# Reading a Helical Binder Against a Stress-Response A/B Barrel Protein

## The starting pose

The target is the stress-response A/B barrel domain-containing protein from *Acrocarpospora pleiomorpha*; the sequence used here may be only one domain of it.

Target sequence: MLEINVANADEFAGRSTDRRRVMSIIDHILERKWRIAAELPHEEVAMLIHCVTLKFRDSASAADIETFAQAVAALPGRLDFPIRTRQGRDLGERPANADYAIVTEFETLEDFNAYLVHPAHLALPREPVESMQSVQFRVKVPDA

The binder is a 64-residue minibinder built mostly from three helices.

Starting design: FEYLQKLFRRYLKANYSSKKTREKLFKIAQSGLRAMYDDWAAKGLDSEDDQEDLLDEIVDRMGL

A model of the two together, with the target as the first chain:
């Protein structure tokens, strides 16, 4: 199970035990030869994250947004390669934030490239979306 | 439709540095480009100006 690392990225290093696992990978994980030490990011078990934040138009109705969200949720069943997607509204606490986030996990860059131009993706009912930004990055998959 | 393909090649050249990646993307994009082109053409939107607008729409949708 791969987790989306959205909410607690800034807490690492100085604050929690789980942060130690992440930071160790960057730097201190030398030539570890035992599997416990490999909990840090590892090249052989990386996955690709496509993280989108977006704003809805002021004119977008709740029904239009729900239709958009349902179409996003349906994408995994319309592709012939595995993806996992998670989505949700911003908490609404900080006025500078975007409105919504969609985070999608891909096994390979090849799958992400196929996703970008896939008919089901291009057909998403994105009319309620005013603007968006995205980033693609790799994360280590936790040890199996 | 050939004009839209030309526009998409230009988009790829401006946005991807690897020729191998551009060739692969162009090939796998054909069904999506066709589907969107056919949808717009059914509405009478198939001029070269319309295909330029369609490319902008495709690129915007690729961002999701």
């Amino acid at each position: 199970m791969l987790e989306i690392n959205v909410a607690n990225a800034d807490e690492f290093a100085g604050r929690s035990t789980d942060r130690r696992r992440v930071m160790s990978i960057i730097d201190h994980i030398l030539e570890r030869k035992w599997r416990i030490a490999a909990e840090l990011p590892h090249e052989e078990v990386a996955m690709l994250i496509h993280c989108v934040t977006l704003k809805f138009r002021d004119s977008a109705s709740a029904a239009d947004i729900e239709t958009f969200a349902q179409a996003v949720a349906a994408l995994p069943g319309r592709l012939d390669f595995p993806i996992r997607t998670r989505q949700g509204r911003d908490l609404g606490e900080r006025p500078a934030n975007a409105d919504y986030a969609i985070v999608t996990e891909f096994e390979t860059l090849e799958d992400f490239n196929a996703y970008l131009v896939h008919p089901a993706h291009l057909a998403l009912p994105r009319e309620p979306v005013e603007s968006m930004q995205s980033v693609q990055f790799r994360v280590k998959v936790p040890d199996a | 439709f050939e004009y839209l393909q030309k526009l998409f090649r230009r988009y790829l050249k401006a946005n991807y540095s690897s020729k191998k990646t551009r060739e692969k993307l162009f090939k796998i994009a054909q069904s999506g480009l066709r589907a969107m082109y056919d949808d717009w053409a059914a509405k009478g939107l198939d001029s070269e100006d319309d295909q330029e607008d369609l490319l902008d729409e495709i690129v915007d949708r690729m961002g999701l």

Everything said here about structure and binding comes from computational prediction, not from experiment.

In the starting model, the binder lies mainly against target residues 110 to 126, a largely helical stretch, with a few strand residues alongside. Helix 2 of the binder supplies Lys24, which pairs with target Glu110, and Leu25, Ile28 and Ala29, which rest on target Asn113, Ala114 and Val117. Helix 3 supplies Asp60, in a salt bridge with target Arg126, along with Arg61 and Met62. At the C-terminus, Leu64 sits among target Phe68, His121, Leu124, Arg126 and Met132, and its backbone hydrogen-bonds to target His50 and Tyr115.

Each mutant below is compared with the running best, the strongest design so far by prediction, which at first is the starting design.

## The charged spots: target Glu110 and Arg126

The first mutant combines p.Lys24Tyr on helix 2 with p.Asp60Arg on helix 3. The pair is predicted to impair binding, so the starting design stays the running best. Lys24 had packed on target Glu110 and formed a salt bridge with it; Tyr24 packs on target Asn113 instead. Asp60 had paired with target Arg126, whereas Arg60 places a like charge beside it, although the binder's Glu57 now reaches Arg126. Losing two opposite-charge pairings probably hurts, but the model cannot say which mutation matters more.

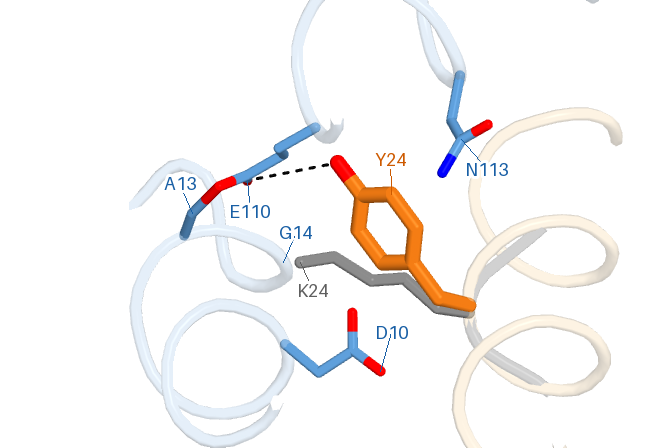
Close-up of p.Lys24Tyr, with the old side chain in gray, the new one in orange and target residues, including Glu110 and Asn113, in blue. Here and below, any dashes link polar atoms that lie close in one sampled model; some don't hold up in repeat predictions, and the text doesn't count them.

The next mutant carries p.Glu57Asp alone, on helix 3. Computed binding goes up by a large margin, and Asp57 is carried forward. Glu57 only grazed target Arg126, while Asp57 forms a salt bridge with it. Contacts also appear on the binder's N-terminal side: Phe8 packs on target Val117, and Tyr16 packs on and hydrogen-bonds to target Asn113. Both side chains are acidic, so the shorter length of Asp is the likely reason it suits this spot better.

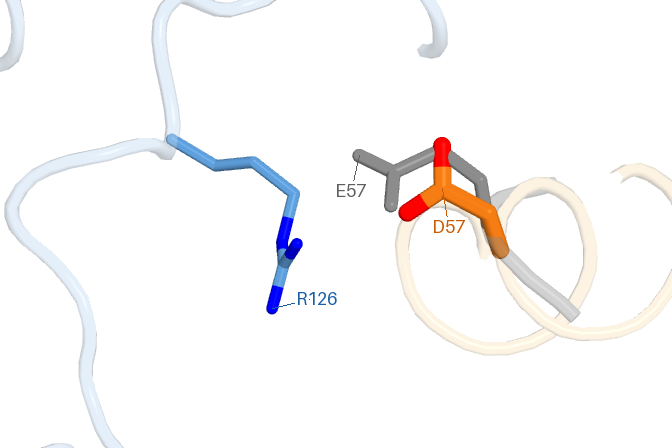
Close-up of p.Glu57Asp beside target Arg126.

## Facing target Leu122 and Asn113

One helix position further along, p.Ile58Tyr is tried by itself. It is expected to reduce affinity severely, and the running best is unchanged. Ile58 had been only loosely near target Leu122, and Tyr58 does pack on it. In exchange, the contacts of Phe8 with target Val117 and of Tyr16 with target Asn113 disappear. The larger Tyr may gain its own contact at the expense of that neighboring set.

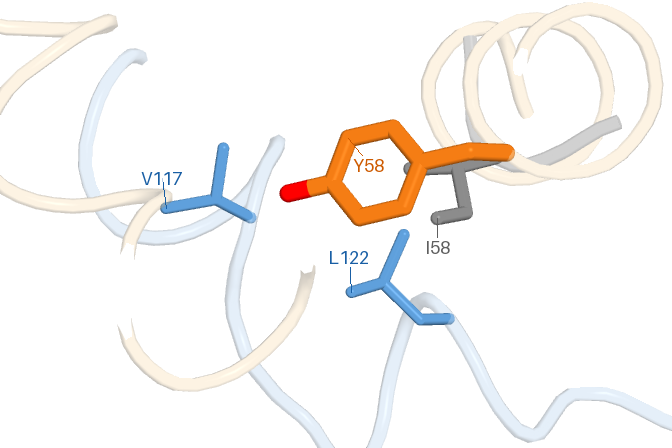
Close-up of p.Ile58Tyr with target Val117 and Leu122.

On helix 2, p.Leu25Trp leaves predicted affinity about where it was, and it is not carried forward. Both Leu25 and Trp25 pack on target Asn113 and Val117. Around the new side chain, Ile28 picks up target Asn113, Ser31 picks up Pro119 and Ile58 picks up Leu122, while the Phe8 and Tyr16 contacts are lost again. These gains and losses may roughly cancel.

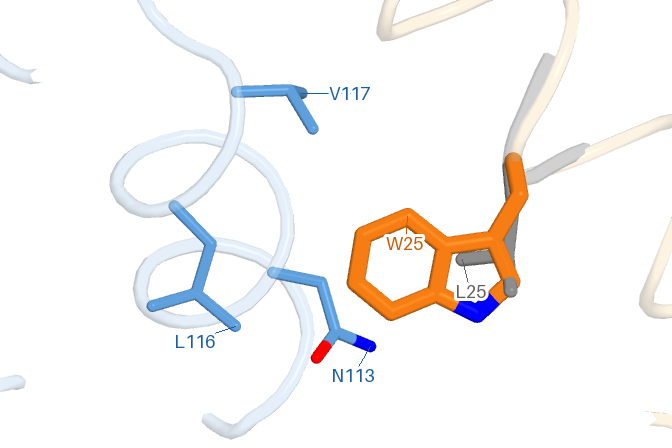
Close-up of p.Leu25Trp with target Asn113, Leu116 and Val117.

## Helix 2, from Glu110 to Val117

The next mutant pairs p.Lys24Arg with p.Met36Leu, both on helix 2. Predicted affinity rises, and both mutations join the running best. Arg24 keeps the salt bridge with target Glu110 and also packs against it. Position 36 stays at the margin, hardly meeting target Leu122 before or after. Elsewhere, some contacts go: the salt bridges from Asp60 to target Arg126 and from Arg61 to target Glu127, and the backbone hydrogen bond from Leu64 to target Tyr115. Arg24 is the more visible local gain, but the two mutations were not separated.

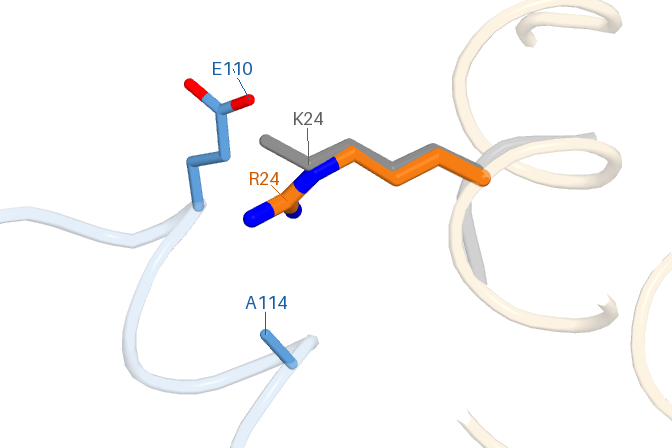
Close-up of p.Lys24Arg with target Glu110 and Ala114.

p.Phe8Gly on helix 1 and p.Ile28Leu on helix 2 come together in the following mutant, for which computed binding goes down steeply. Phe8 had packed on target Val117, and Ile28 on target Ala114, Val117 and His118. The model settles on no reliable placement for the mutant, so there are no new contacts to read. Gly has no side chain to replace the aromatic ring, which may be part of the problem, but the share due to Leu28 is unknown.

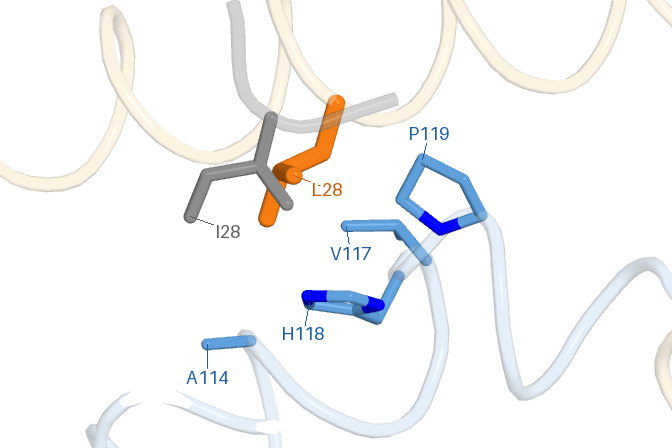
Close-up of p.Ile28Leu with target Ala114, Val117, His118 and Pro119.

A mutant with p.Ile28Val and p.Met62Ser, the latter on helix 3, is also predicted to impair binding badly. Val28 keeps target Val117 and His118 but loses Ala114. Ser62 keeps target Leu116 but loses Val117. Leu25 gains a contact with target Ala114 and Ile58 one with Leu122, while Tyr16 loses its hydrogen bond to Asn113. Both new side chains are smaller, and Ser is polar as well, so weaker nonpolar contact is a plausible cause.

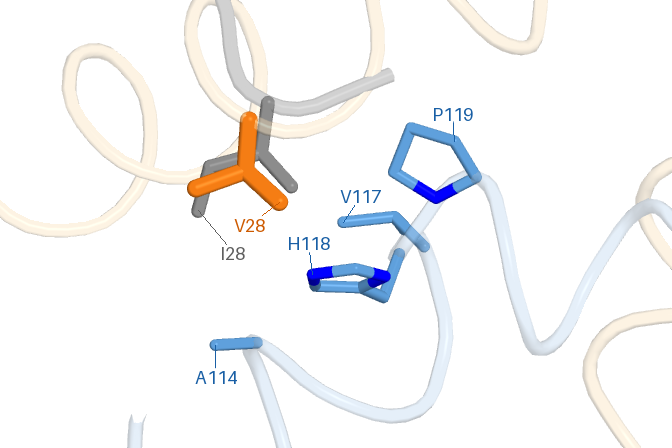
Close-up of p.Ile28Val with target Ala114, Val117, His118 and Pro119.

Next, p.Arg24Gln is combined with p.Ile28Leu. Predicted affinity falls far below that of the running best. Gln24 still packs on target Glu110 and hydrogen-bonds to Asn113, but its salt bridge is gone. Leu28 touches only target Ala114. Asp60 regains its salt bridge with Arg126 and the backbone of Leu64 its hydrogen bond to Tyr115, yet the Phe8 and Tyr16 contacts vanish. Gln carries no charge to offer Glu110, a likely contributor that this pair cannot isolate.

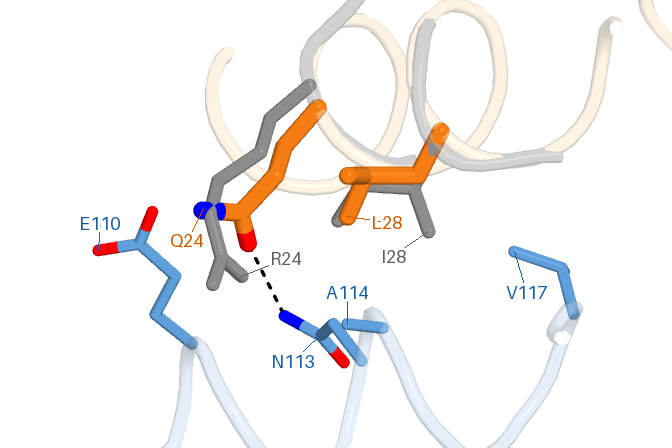
Close-up of p.Arg24Gln and p.Ile28Leu with target Glu110, Asn113, Ala114 and Val117.

## The C-terminal end of the binder

Here p.Arg61Glu and p.Leu64Arg are made together, and the mutant is expected to have greatly reduced affinity. In the running best, the Arg61 side chain hydrogen-bonds to the backbone of target Leu122 and Leu124 and packs on Leu122 and Arg126, despite the like charge of Arg126. Leu64 packs among Phe68, His121, Leu124, Arg126 and Met132. The mutant has no dependable modelled position. A charged Arg is probably a poor stand-in for Leu in that largely nonpolar setting, though the effect of Glu61 cannot be told apart.

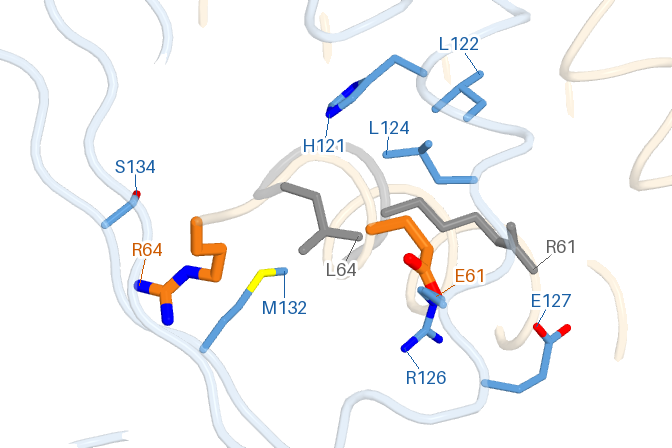
Close-up of p.Arg61Glu and p.Leu64Arg with target residues including His121, Leu122, Leu124, Arg126 and Met132.

p.Met62Gln stands alone, and it is predicted to impair binding strongly. Met62 packs on target Leu116 and Val117. Gln62 stays against Leu116 and adds a hydrogen bond to its backbone, but loses Val117; the backbone of Leu64 also bonds to Tyr115. The extra hydrogen bonds do not make up the difference, perhaps because a polar side chain suits this nonpolar patch poorly.

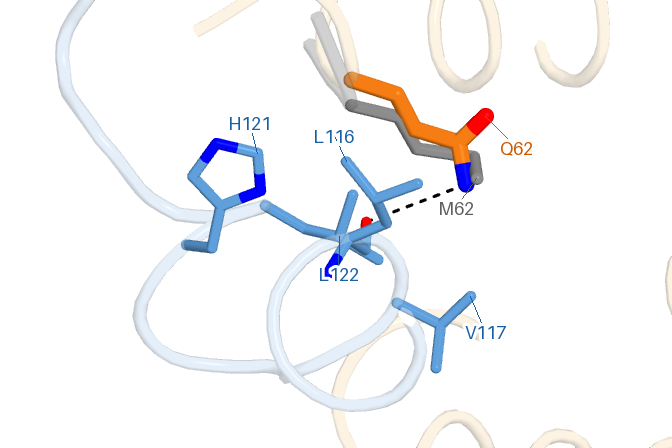
Close-up of p.Met62Gln with target Leu116, Val117, His121 and Leu122.

## Helix 2 again, and its glycine

The next mutant joins p.Arg24Gln to p.Ile28Arg, and computed binding drops heavily. Gln24 again trades the Glu110 salt bridge for a hydrogen bond to target Asn113. Arg28 makes its own salt bridge with Glu110 and packs on Ala114, but gives up Val117 and His118. Leu25 reaches Leu116 and the Leu64 backbone bonds to Tyr115, while the Phe8 and Tyr16 contacts are lost. Moving the positive charge to position 28 seems to cost nonpolar contact there, though both mutations may contribute.

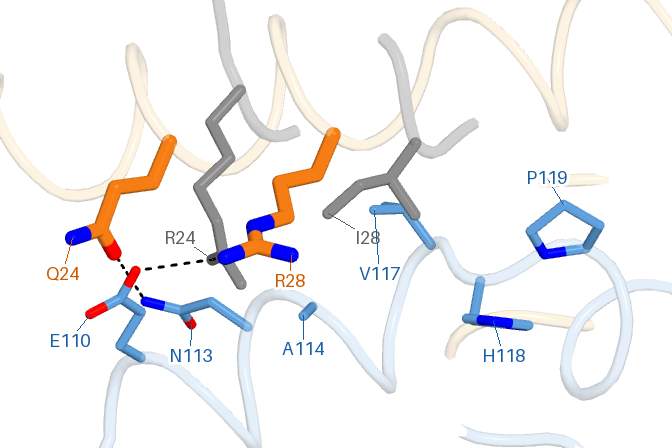
Close-up of p.Arg24Gln and p.Ile28Arg with target residues including Glu110, Asn113, Ala114 and Val117.

p.Gly32Tyr, further along helix 2, is paired with p.Asp57Glu, which restores the original residue at 57. A large loss of affinity is predicted. Gly32 lies only loosely near target Pro119 and Leu122, and Asp57 holds Arg126. No trustworthy pose emerges for the mutant. A bulky Tyr may not fit where Gly had no side chain, but the return to Glu57 could also contribute.

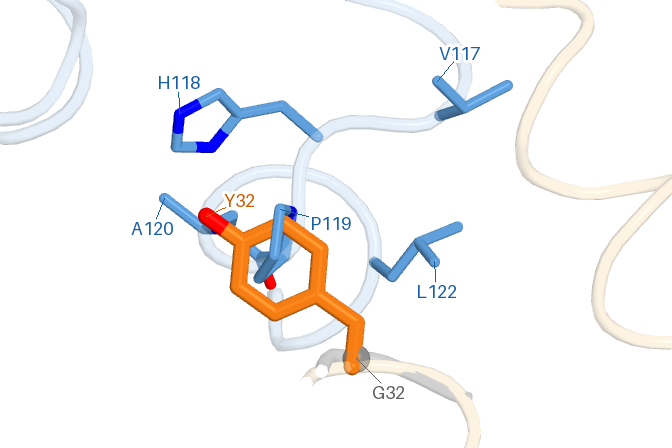
Close-up of p.Gly32Tyr with target residues including Val117, Pro119 and Leu122.

## Met62 and its neighbor

At the end of helix 3, p.Met62Val and p.Gly63Val are introduced together, and they are expected to reduce affinity sharply. Val62 keeps target Leu116 but not Val117. Gly63 had been at the fringe of His50, Val52, Met132 and Ser134; Val63 now packs on Met132. Asp60 also pairs with Arg126, and the Leu64 backbone hydrogen-bonds to His121. Val is shorter than Met, which may explain the lost contact at 62, but the effect of Val63 is not separable.

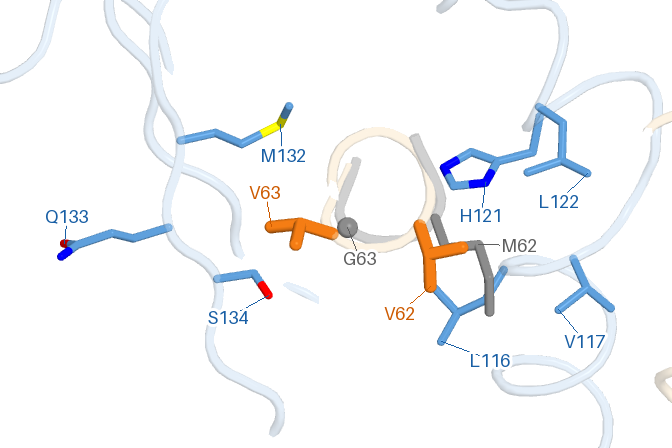
Close-up of p.Met62Val and p.Gly63Val with target residues including Leu116, Val117 and Met132.

## The N-terminal side

p.Phe1Met, at the N-terminus, and p.Asn15Lys, in helix 1, form the next mutant. Together they are predicted to improve binding, and both are carried forward. Neither position has a steady contact with the target before or after the change. The contacts therefore do not explain the gain, and nothing shows which mutation brings it.

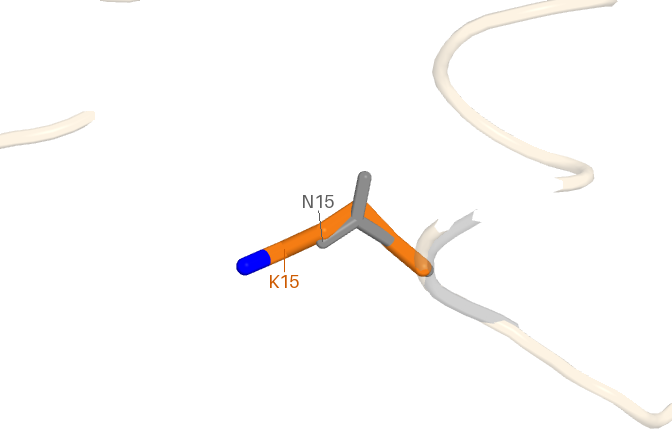
Close-up of p.Asn15Lys, with no target residue near enough to be drawn.

## Gly32, Leu64 and Met62

p.Gly32Ile and p.Leu64Ile are then tested as a pair, and predicted affinity falls drastically. Leu64 had its broad nonpolar contacts and a backbone hydrogen bond to target His50, while Gly32 sat loosely near Pro119 and Leu122. The mutant's placement is too uncertain to interpret. Ile and Leu are equally nonpolar but differ in shape, so shape may matter at 64; added bulk at 32 is an equally possible cause.

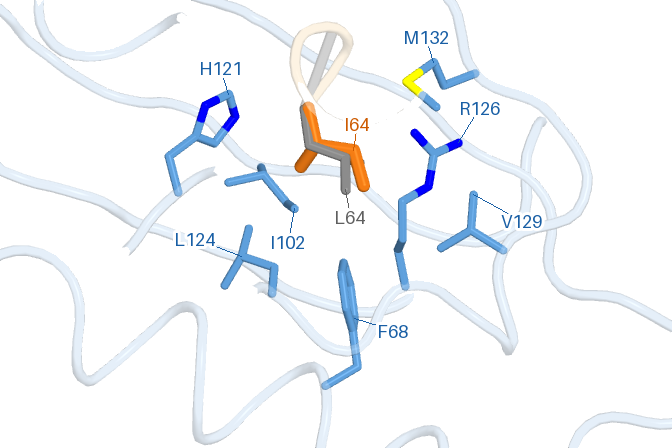
Close-up of p.Leu64Ile with target residues including Phe68, His121, Leu124 and Met132.

p.Met62Phe, made alone, brings another large fall in computed binding. The pose shifts, and Phe62 loses target Leu116 and Val117, coming only loosely near His121. Leu25 gains Ala114 as Ile28 loses it, and the Leu64 backbone bonds to Tyr115. Phe is nonpolar too, so its rigid, bulky ring may be what fits badly.

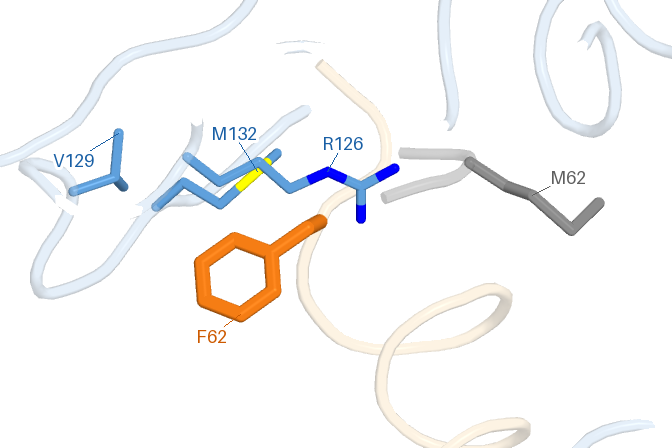
Close-up of p.Met62Phe with target Arg126, Val129 and Met132.

## The overall best

The best design is therefore the one with Met1, Lys15, Arg24, Leu36 and Asp57, and its predicted affinity is far above that of the starting design.

Final design: MEYLQKLFRRYLKAKYSSKKTRERLFKIAQSGLRALYDDWAAKGLDSEDDQEDLLDDIVDRMGL

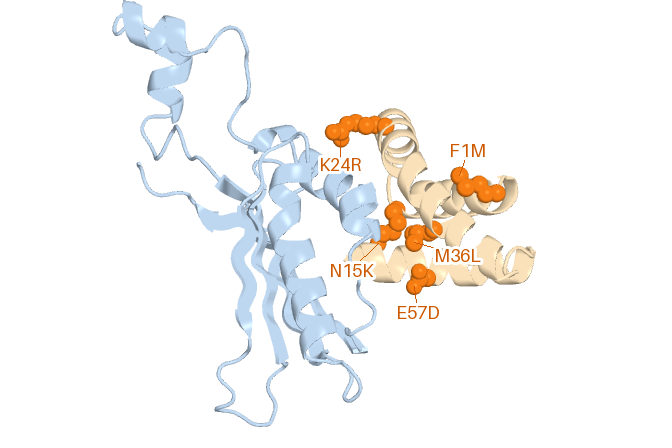
The whole final complex, with the target in pale blue, the binder in pale orange and the side chains that differ from the start as orange spheres.

## What this target wants from a binder

The predictions favor a nonpolar core flanked by well-placed charges. Met62 is the clearest case: against target Leu116 and Val117, Gln and Phe each fare much worse alone, and Ser and Val do so in pairs. A flexible, unbranched nonpolar side chain seems to suit the site, while polarity or an aromatic ring does not.

Ile28 faces target Ala114, Val117 and His118. Leu, Val and Arg all accompany large losses there, though always beside a second mutation. Leu64 is likewise best kept, with the same doubt over Arg and Ile. Leu25 is more tolerant, since Trp does about as well.

For charge, Asp57 opposite target Arg126 has the firmest support, having improved the prediction alone. A positive residue at 24, facing Glu110, is favored, with Arg the better-supported choice; Tyr and Gln appear only in weaker pairs. Arg61 is worth keeping for its hydrogen bonds to the target backbone, although Glu was tested only alongside another change.

It also seems wise to avoid Tyr at 58 and, more tentatively, bulk at Gly32 or the loss of Phe8. The gain from Met1 and Lys15 is worth keeping, but without a contact to explain it, it offers no general rule.